Interviewer: The target is the molybdopterin synthase sulfur carrier subunit: MPKVTVRYWAAAKAAAGVAEEPYDADTLADALAAVRARHPGELTRVLQRCSFLVDGDPVGTRAHETVRLAEGGTVEVLPPFAGG

The starting antibody Fv, with heavy (HC) and light (LC) chains each numbered sequentially, is: VH: QVQLVESGGGVVRPGRSLRLSCAASGFTVNDYFMNWVRQAPGKGLEWVAYIDEGTDLTYYRDSVKGRFTISRDDSKNTLYLQMNSLRTEDTAVYYCARVAPGDDEGIGINLGMDVWGLGTTVTVSS VL: DIVMTQSPLSLSVTPGEPASISCRSSQSLDIGKLFTALDWYLQKPGHSPQLLIYLASNRFSGVPDRFSGSGSGTEYTLKISRVEAEDVGVYYCMQRGDLSPTFGQGTKLEIK

A model of the two together, with the target as the first chain:
Amino acid sequence: MPKVTVRYWAAAKAAAGVAEEPYDADTLADALAAVRARHPGELTRVLQRCSFLVDGDPVGTRAHETVRLAEGGTVEVLPPFAGG
Amino acid sequence: QVQLVESGGGVVRPGRSLRLSCAASGFTVNDYFMNWVRQAPGKGLEWVAYIDEGTDLTYYRDSVKGRFTISRDDSKNTLYLQMNSLRTEDTAVYYCARVAPGDDEGIGINLGMDVWGLGTTVTVSS
Amino acid sequence: DIVMTQSPLSLSVTPGEPASISCRSSQSLDIGKLFTALDWYLQKPGHSPQLLIYLASNRFSGVPDRFSGSGSGTEYTLKISRVEAEDVGVYYCMQRGDLSPTFGQGTKLEIK
Repeated sequence: MPKVTVRYWAAAKAAAGVAEEPYDADTLADALAAVRARHPGELTRVLQRCSFLVDGDPVGTRAHETVRLAEGGTVEVLPPFAGG
Repeated sequence: QVQLVESGGGVVRPGRSLRLSCAASGFTVNDYFMNWVRQAPGKGLEWVAYIDEGTDLTYYRDSVKGRFTISRDDSKNTLYLQMNSLRTEDTAVYYCARVAPGDDEGIGINLGMDVWGLGTTVTVSS
Repeated sequence: DIVMTQSPLSLSVTPGEPASISCRSSQSLDIGKLFTALDWYLQKPGHSPQLLIYLASNRFSGVPDRFSGSGSGTEYTLKISRVEAEDVGVYYCMQRGDLSPTFGQGTKLEIK
């Protein structure tokens, strides 16, 4: 499984309590499931409203299970604005 | 026409409470992220709080956390700021502001605060 | 909190001349490759603030094309190519990359 860094912004950063965390995951869906498992409270709620960048590129409307992660890659977790 | 109008400001002594209202017209408050931003006399802008669209997710600046509560009433299309235990440093003009939504086709990052009210003045003094 | 520092804090400009306002953040506001969590607002005398530039470089709807934003990392610039009398007011940068949004101290623009 690729090792990736998940980075949190704005409300997601506050909810996570850290700016970034490492995860092992093959797909975006697997990484986000692991994030929800580690953070079952506020961050799990915030994630429902977030957009994502994988290796700097927008995920957009793609199904998260189809978005593959690369070794040493990044996932940026972006709530819509500072207000959410 | 899109408009925000704040009310409920006044002069109060420290330790008292006020509730600010922000009435919206031309759009539905629950469909937007909404902010309170304040400006002390002769000073710059300072963010106070926000409330997420369609949810009860809220955040506050540290200096007001536990004293202020942002909320909304969908039936009145109105945003509120309940301010308890007021301090002299809370003296400011208080604005409500709507956040413009981002492109639905791309990343859901919102733009910025596109609609602001006229402000309501809160003075906390002995 | 991320500290936003503007310079200059005040400037006077002859009408028709350019103006440049700088903003520095205490940490990077870059989000991946595509976005910079930095907005610019103008507060005209006696008025509420208005959005000028979002995400460092995008003009908000209705903002004249003489306004432009640029920058990344920790350094940002708002430029006005030809200052007009209606441009007087206080300009604020604001970051929204951290827990709490924060504004710069403001830059007052006046006409000579």

Designer: All structures and binding effects here are computed predictions, not measurements.

Interviewer: What does histidine in place of LC Lys33, in CDR-L1, do?

Designer: Predicted binding is unchanged. The lysine only grazes target Asp55 and Gly56, and histidine makes no lasting contact, so there seems to be little to lose. The starting design remains the parent, the one the next change is made on.

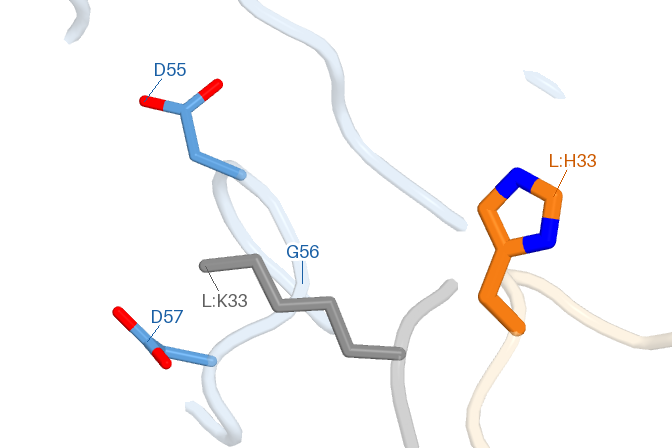
Histidine (orange) in place of LC Lys33 (gray), with target Asp55, Gly56 and Asp57 (blue). The close-ups each come from a single predicted structure, whose polar contacts are dashed; the text follows the consensus of the predictions, so the two can differ.

Interviewer: And next door, leucine in place of LC Gly32?

Designer: The modelled interface improves. Glycine only brushes target Leu53 and Glu76, whereas leucine packs against Trp9, Glu76 and Leu78 on the target's strands. Some neighboring contacts come and go, but covering this largely hydrophobic patch probably explains the gain. This becomes the parent.

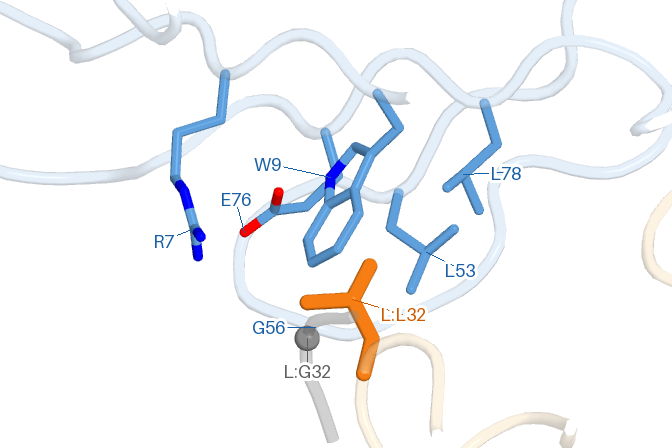
Leucine in place of LC Gly32, with target Trp9, Leu53, Glu76 and Leu78.

Interviewer: What about two CDR-H2 changes, threonine in place of HC Leu57 and valine in place of HC Tyr59?

Designer: Together they reduce predicted binding. Leucine lies against the target helix at Glu42, Arg45 and Val46, and tyrosine against target Ala11. Threonine scarcely reaches that helix, and valine has no steady partner. Both may be too short, though this step cannot divide the blame. The parent stays.

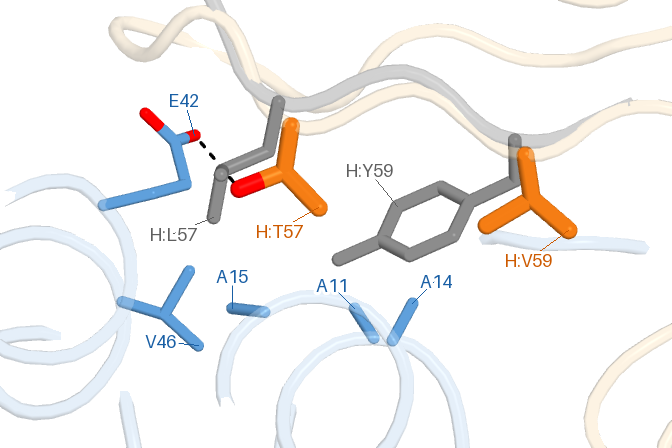
Threonine and valine in place of HC Leu57 and Tyr59, the old binder overlaid on the new pose, with target Ala11, Glu42 and Val46.

Interviewer: Take aspartate in place of HC Leu57, on its own.

Designer: Predicted binding is reduced. Aspartate forms a salt bridge with target Arg45 but gives up leucine's packing along the helix, and several HC contacts with the target's tail also go. The charge pair apparently cannot replace that nonpolar coverage.

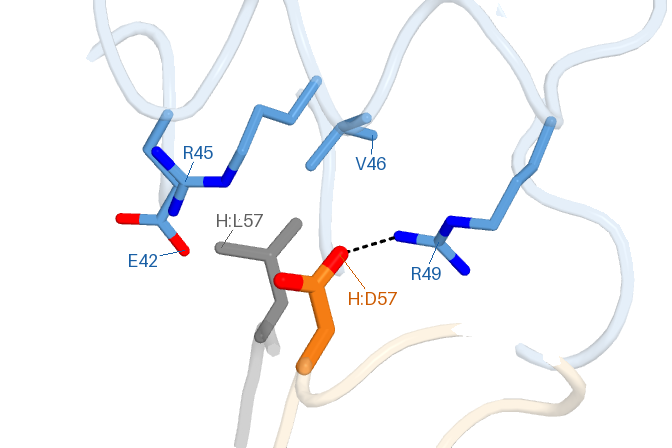
Aspartate in place of HC Leu57, with target Glu42, Arg45 and Val46.

Interviewer: In CDR-H3, how does methionine in place of HC Gly108 fare?

Designer: It improves predicted binding and is carried forward. The backbone hydrogen bond to target Ser51 survives, and the new side chain rests on target Arg49 and Cys50. A long, flexible, nonpolar group seems to add packing without disturbing the backbone's job.

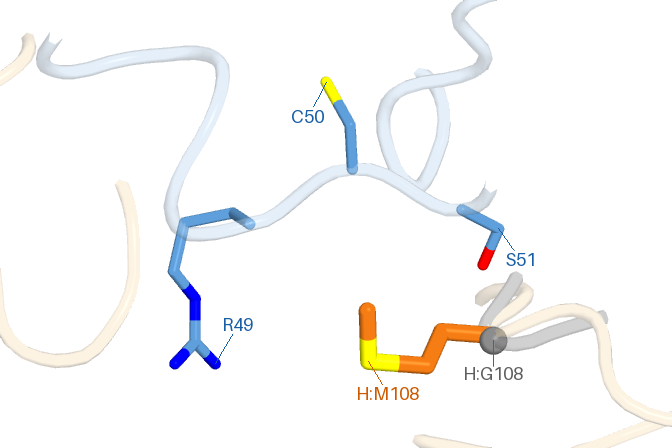
Methionine in place of HC Gly108, with target Arg49, Cys50 and Ser51.

Interviewer: And tyrosine in place of LC Pro101, in CDR-L3?

Designer: The modelled interface deteriorates. Proline sits against Gly83 in the target's tail, while tyrosine only skims target Ala82. The compact ring may fit this spot better, or help shape its own loop, so proline stays.

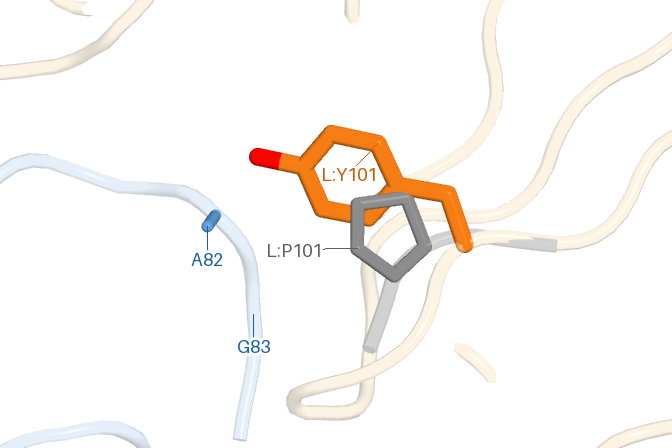
Tyrosine in place of LC Pro101, with target Ala82 and Gly83.

Interviewer: What comes of valine in place of LC Ile31, together with leucine in place of LC Gly97?

Designer: Predicted binding is about the same, and neither is kept. In CDR-L1, valine preserves isoleucine's packing on target Trp9 and Phe81. In CDR-L3, leucine, like glycine, makes only glancing contact near target Phe81. Elsewhere, HC Leu57 loses target Val46, and LC Leu32 loses target Leu53 and Leu78, at no evident net cost.

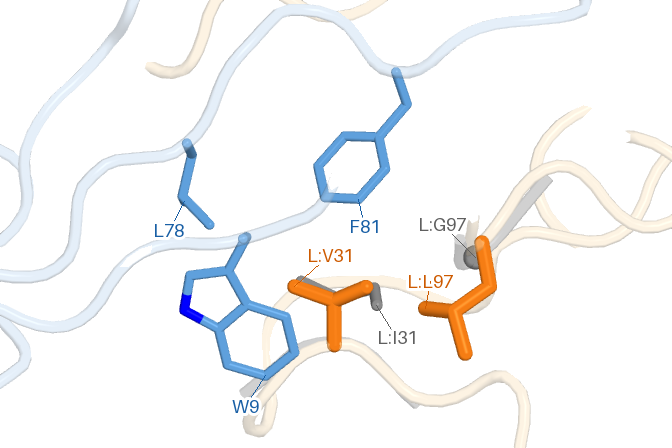
Valine and leucine in place of LC Ile31 and Gly97, with target Trp9, Leu78 and Phe81.

Interviewer: How about aspartate in place of HC Gly106, with glutamate in place of LC Asp98?

Designer: With this pair, predicted binding is improved. In CDR-H3, glycine's faint contacts with target Ser51 and Gly60 give way to aspartate packing on target Pro58. In CDR-L3, the old aspartate only grazes target Ala10, while the longer glutamate reaches target Lys13 for a salt bridge. Either change could be responsible, and the gain comes despite HC Ile107 leaving target Leu53 and Pro58. Both enter the parent.

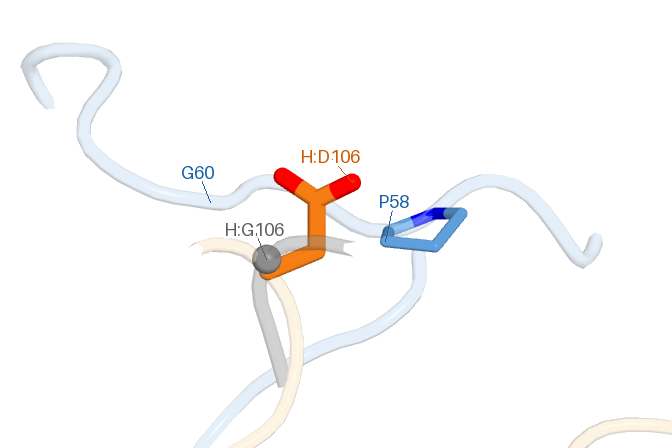
Aspartate in place of HC Gly106, with target Pro58 and Gly60.

Interviewer: Back in CDR-H2, what does serine in place of HC Thr55 do?

Designer: It reduces predicted binding. Threonine leans on target Arg49, and serine has no stable contact. Both carry a hydroxyl, so the missing methyl group is the likely cause.

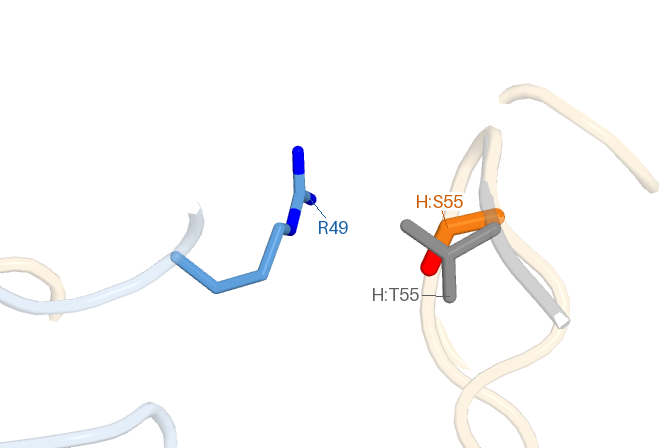
Serine in place of HC Thr55, with target Arg49.

Interviewer: And glutamate in place of HC Asp52, in the same loop?

Designer: The modelled interface deteriorates. Aspartate both packs against target Arg49 and forms a salt bridge with it, while glutamate hardly meets it. HC Glu53 and Thr55 also lose their packing there, and a new salt bridge from HC Asp56 to target Arg45 does not make up for it. The extra methylene seems to upset a closely fitted cluster.

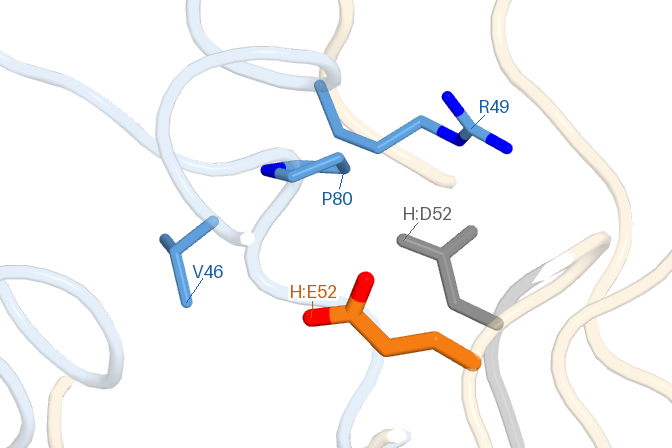
Glutamate in place of HC Asp52, with target Val46, Arg49 and Pro80.

Interviewer: What happens with asparagine in place of HC Met108?

Designer: Predicted binding is reduced. In this parent, methionine lies against target Arg49 and Pro80. Asparagine keeps only the backbone hydrogen bond to target Ser51, just as glycine does, which supports the idea that methionine's value is its nonpolar reach.

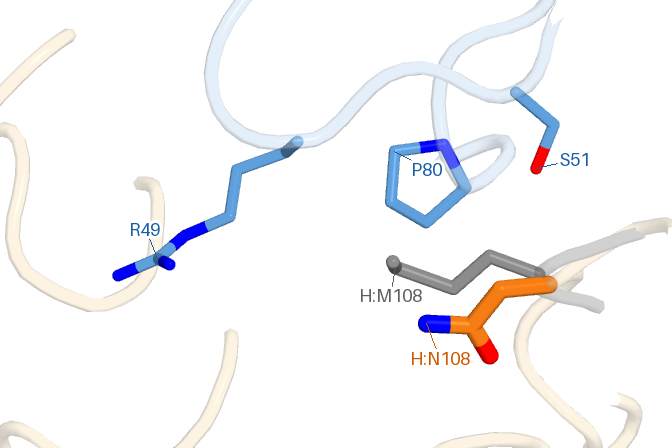
Asparagine in place of HC Met108, with target Arg49, Ser51 and Pro80.

Interviewer: At the base of CDR-H3, what about leucine in place of HC Val99?

Designer: This step reduces predicted binding. Valine merely brushes target Gly84, whereas leucine packs on target Ala82, and the loop gains other contacts. HC Asp52 and Thr55 do lose packing on target Arg49, but the contacts give no clear explanation.

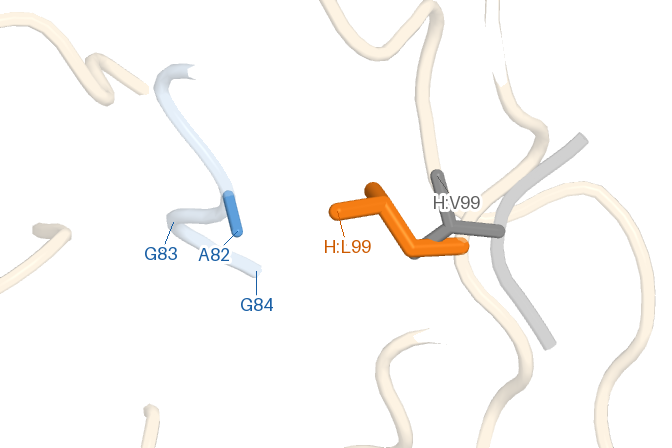
Leucine in place of HC Val99, with target Ala82, Gly83 and Gly84.

Interviewer: And valine in place of HC Asp106?

Designer: The modelled interface deteriorates. Both residues rest on target Pro58, so the contacts do not explain it. Aspartate's polarity or backbone preferences may suit the loop better, and it stays.

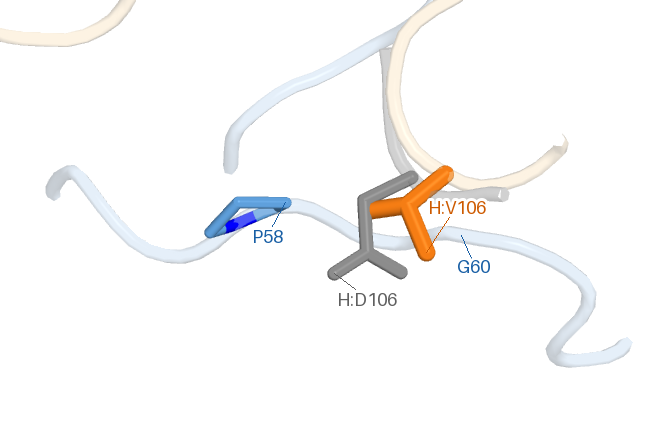
Valine in place of HC Asp106, with target Pro58 and Gly60.

Interviewer: Consider proline in place of HC Phe33, in CDR-H1, along with aspartate in place of LC Gly97.

Designer: Predicted binding is reduced. Phenylalanine's ring covers target Pro80, while proline only grazes target Arg49. LC position 97 stays at the fringe of target Ala10 and Phe81 either way. The lost aromatic packing is a plausible cause, but neither change is isolated.

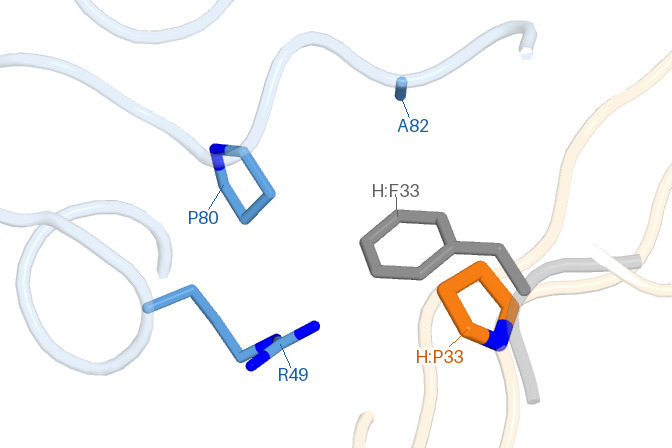
Proline in place of HC Phe33, with target Arg49, Pro80 and Ala82.

Interviewer: How does methionine in place of HC Leu57 compare with the parent?

Designer: It reduces predicted binding. Leucine packs on target Arg45 and Val46, methionine on target Glu42 and Arg45. Hydrophobic character alone seems insufficient, and leucine's branched shape may fit the helix better.

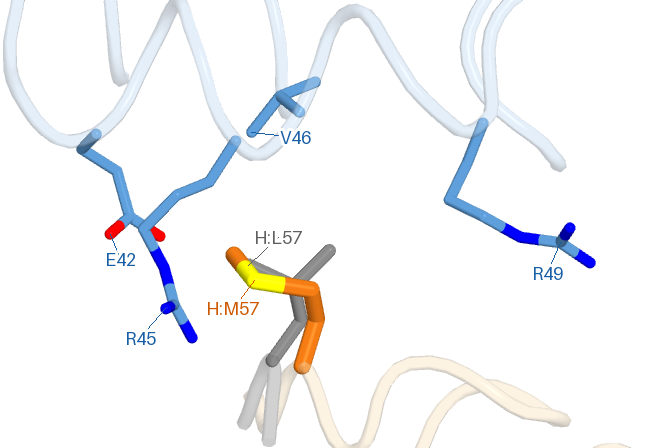
Methionine in place of HC Leu57, with target Glu42, Arg45 and Val46.

Interviewer: And isoleucine in place of LC Leu99, in CDR-L3?

Designer: Predicted binding is essentially unchanged. Leucine lightly touches target Ala10, Ala11 and Ala14, and isoleucine settles more closely on the latter two. Closer contact brings no evident benefit here, so the parent stands.

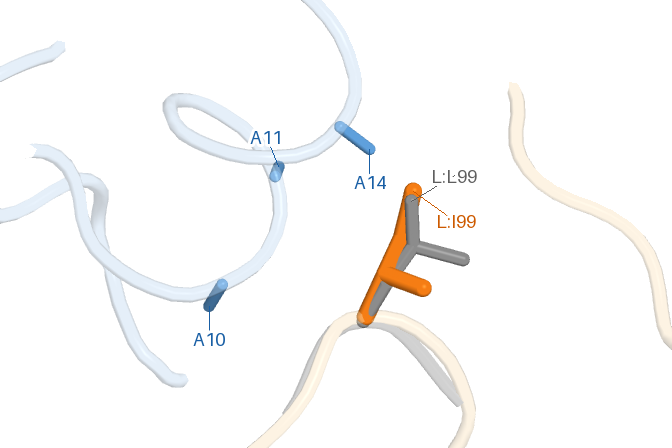
Isoleucine in place of LC Leu99, with target Ala10, Ala11 and Ala14.

Interviewer: What does threonine in place of LC Leu32 do?

Designer: The modelled interface deteriorates. Threonine keeps target Trp9 and Glu76 but trades Leu78 for Leu53, and HC Asp52 and Thr55 lose packing on target Arg49. A smaller, more polar side chain probably covers the strand patch less well.

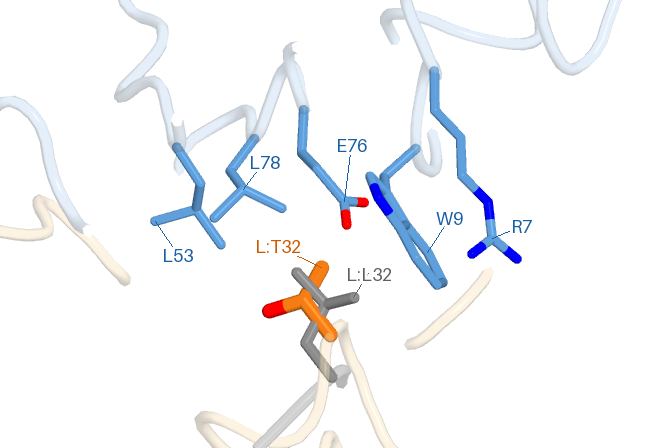
Threonine in place of LC Leu32, with target Trp9, Leu53, Glu76 and Leu78.

Interviewer: And phenylalanine in place of LC Leu32?

Designer: Predicted binding is reduced. The ring keeps target Trp9 and Glu76 and spreads to Leu53 and Gly56, but misses Leu78. That contact also disappears in an earlier neutral step, so leucine's advantage may lie in its overall fit.

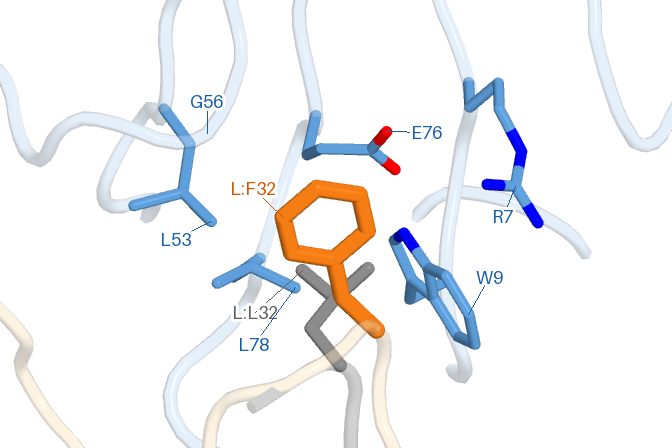
Phenylalanine in place of LC Leu32, with target Trp9, Leu53, Gly56, Glu76 and Leu78.

Interviewer: Which design comes out best?

Designer: The current parent, whose predicted binding is greatly improved over the start. It carries leucine in place of LC Gly32, glutamate in place of LC Asp98, aspartate in place of HC Gly106 and methionine in place of HC Gly108: VH: QVQLVESGGGVVRPGRSLRLSCAASGFTVNDYFMNWVRQAPGKGLEWVAYIDEGTDLTYYRDSVKGRFTISRDDSKNTLYLQMNSLRTEDTAVYYCARVAPGDDEDIMINLGMDVWGLGTTVTVSS VL: DIVMTQSPLSLSVTPGEPASISCRSSQSLDILKLFTALDWYLQKPGHSPQLLIYLASNRFSGVPDRFSGSGSGTEYTLKISRVEAEDVGVYYCMQRGELSPTFGQGTKLEIK

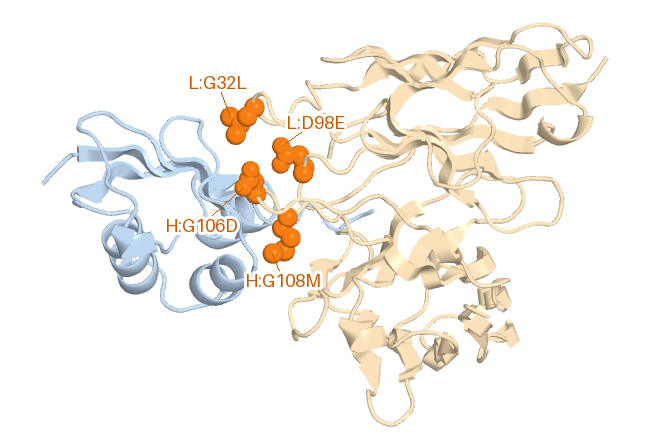
The final complex, with the target pale blue, the binder pale orange and side chains that differ from the start as orange spheres.

Interviewer: What does this target want from a binder?

Designer: The predictions favor a close fit around target Arg49, with salt bridges from HC Asp52 and Glu53 and packing from HC Thr55 and Met108. They also favor leucine at two sites: LC position 32, over target Trp9, Glu76 and Leu78, and HC position 57, against target Arg45 and Val46.

In the model, the target's tail, Pro80 to Gly84, meets mostly aromatic and nonpolar side chains, including HC Phe33, Tyr50 and Ile109 and LC Ile31 and Phe35. HC Asp106 beside target Pro58 and LC Glu98 opposite target Lys13 are favored as a pair.

The predictions argue against shortening HC Thr55, lengthening HC Asp52, putting valine at HC position 106, or swapping LC Leu32, HC Leu57 or HC Met108 for small polar residues. Extra bulk at LC positions 32 and 101 or HC position 99 is also disfavored, even where it adds contacts.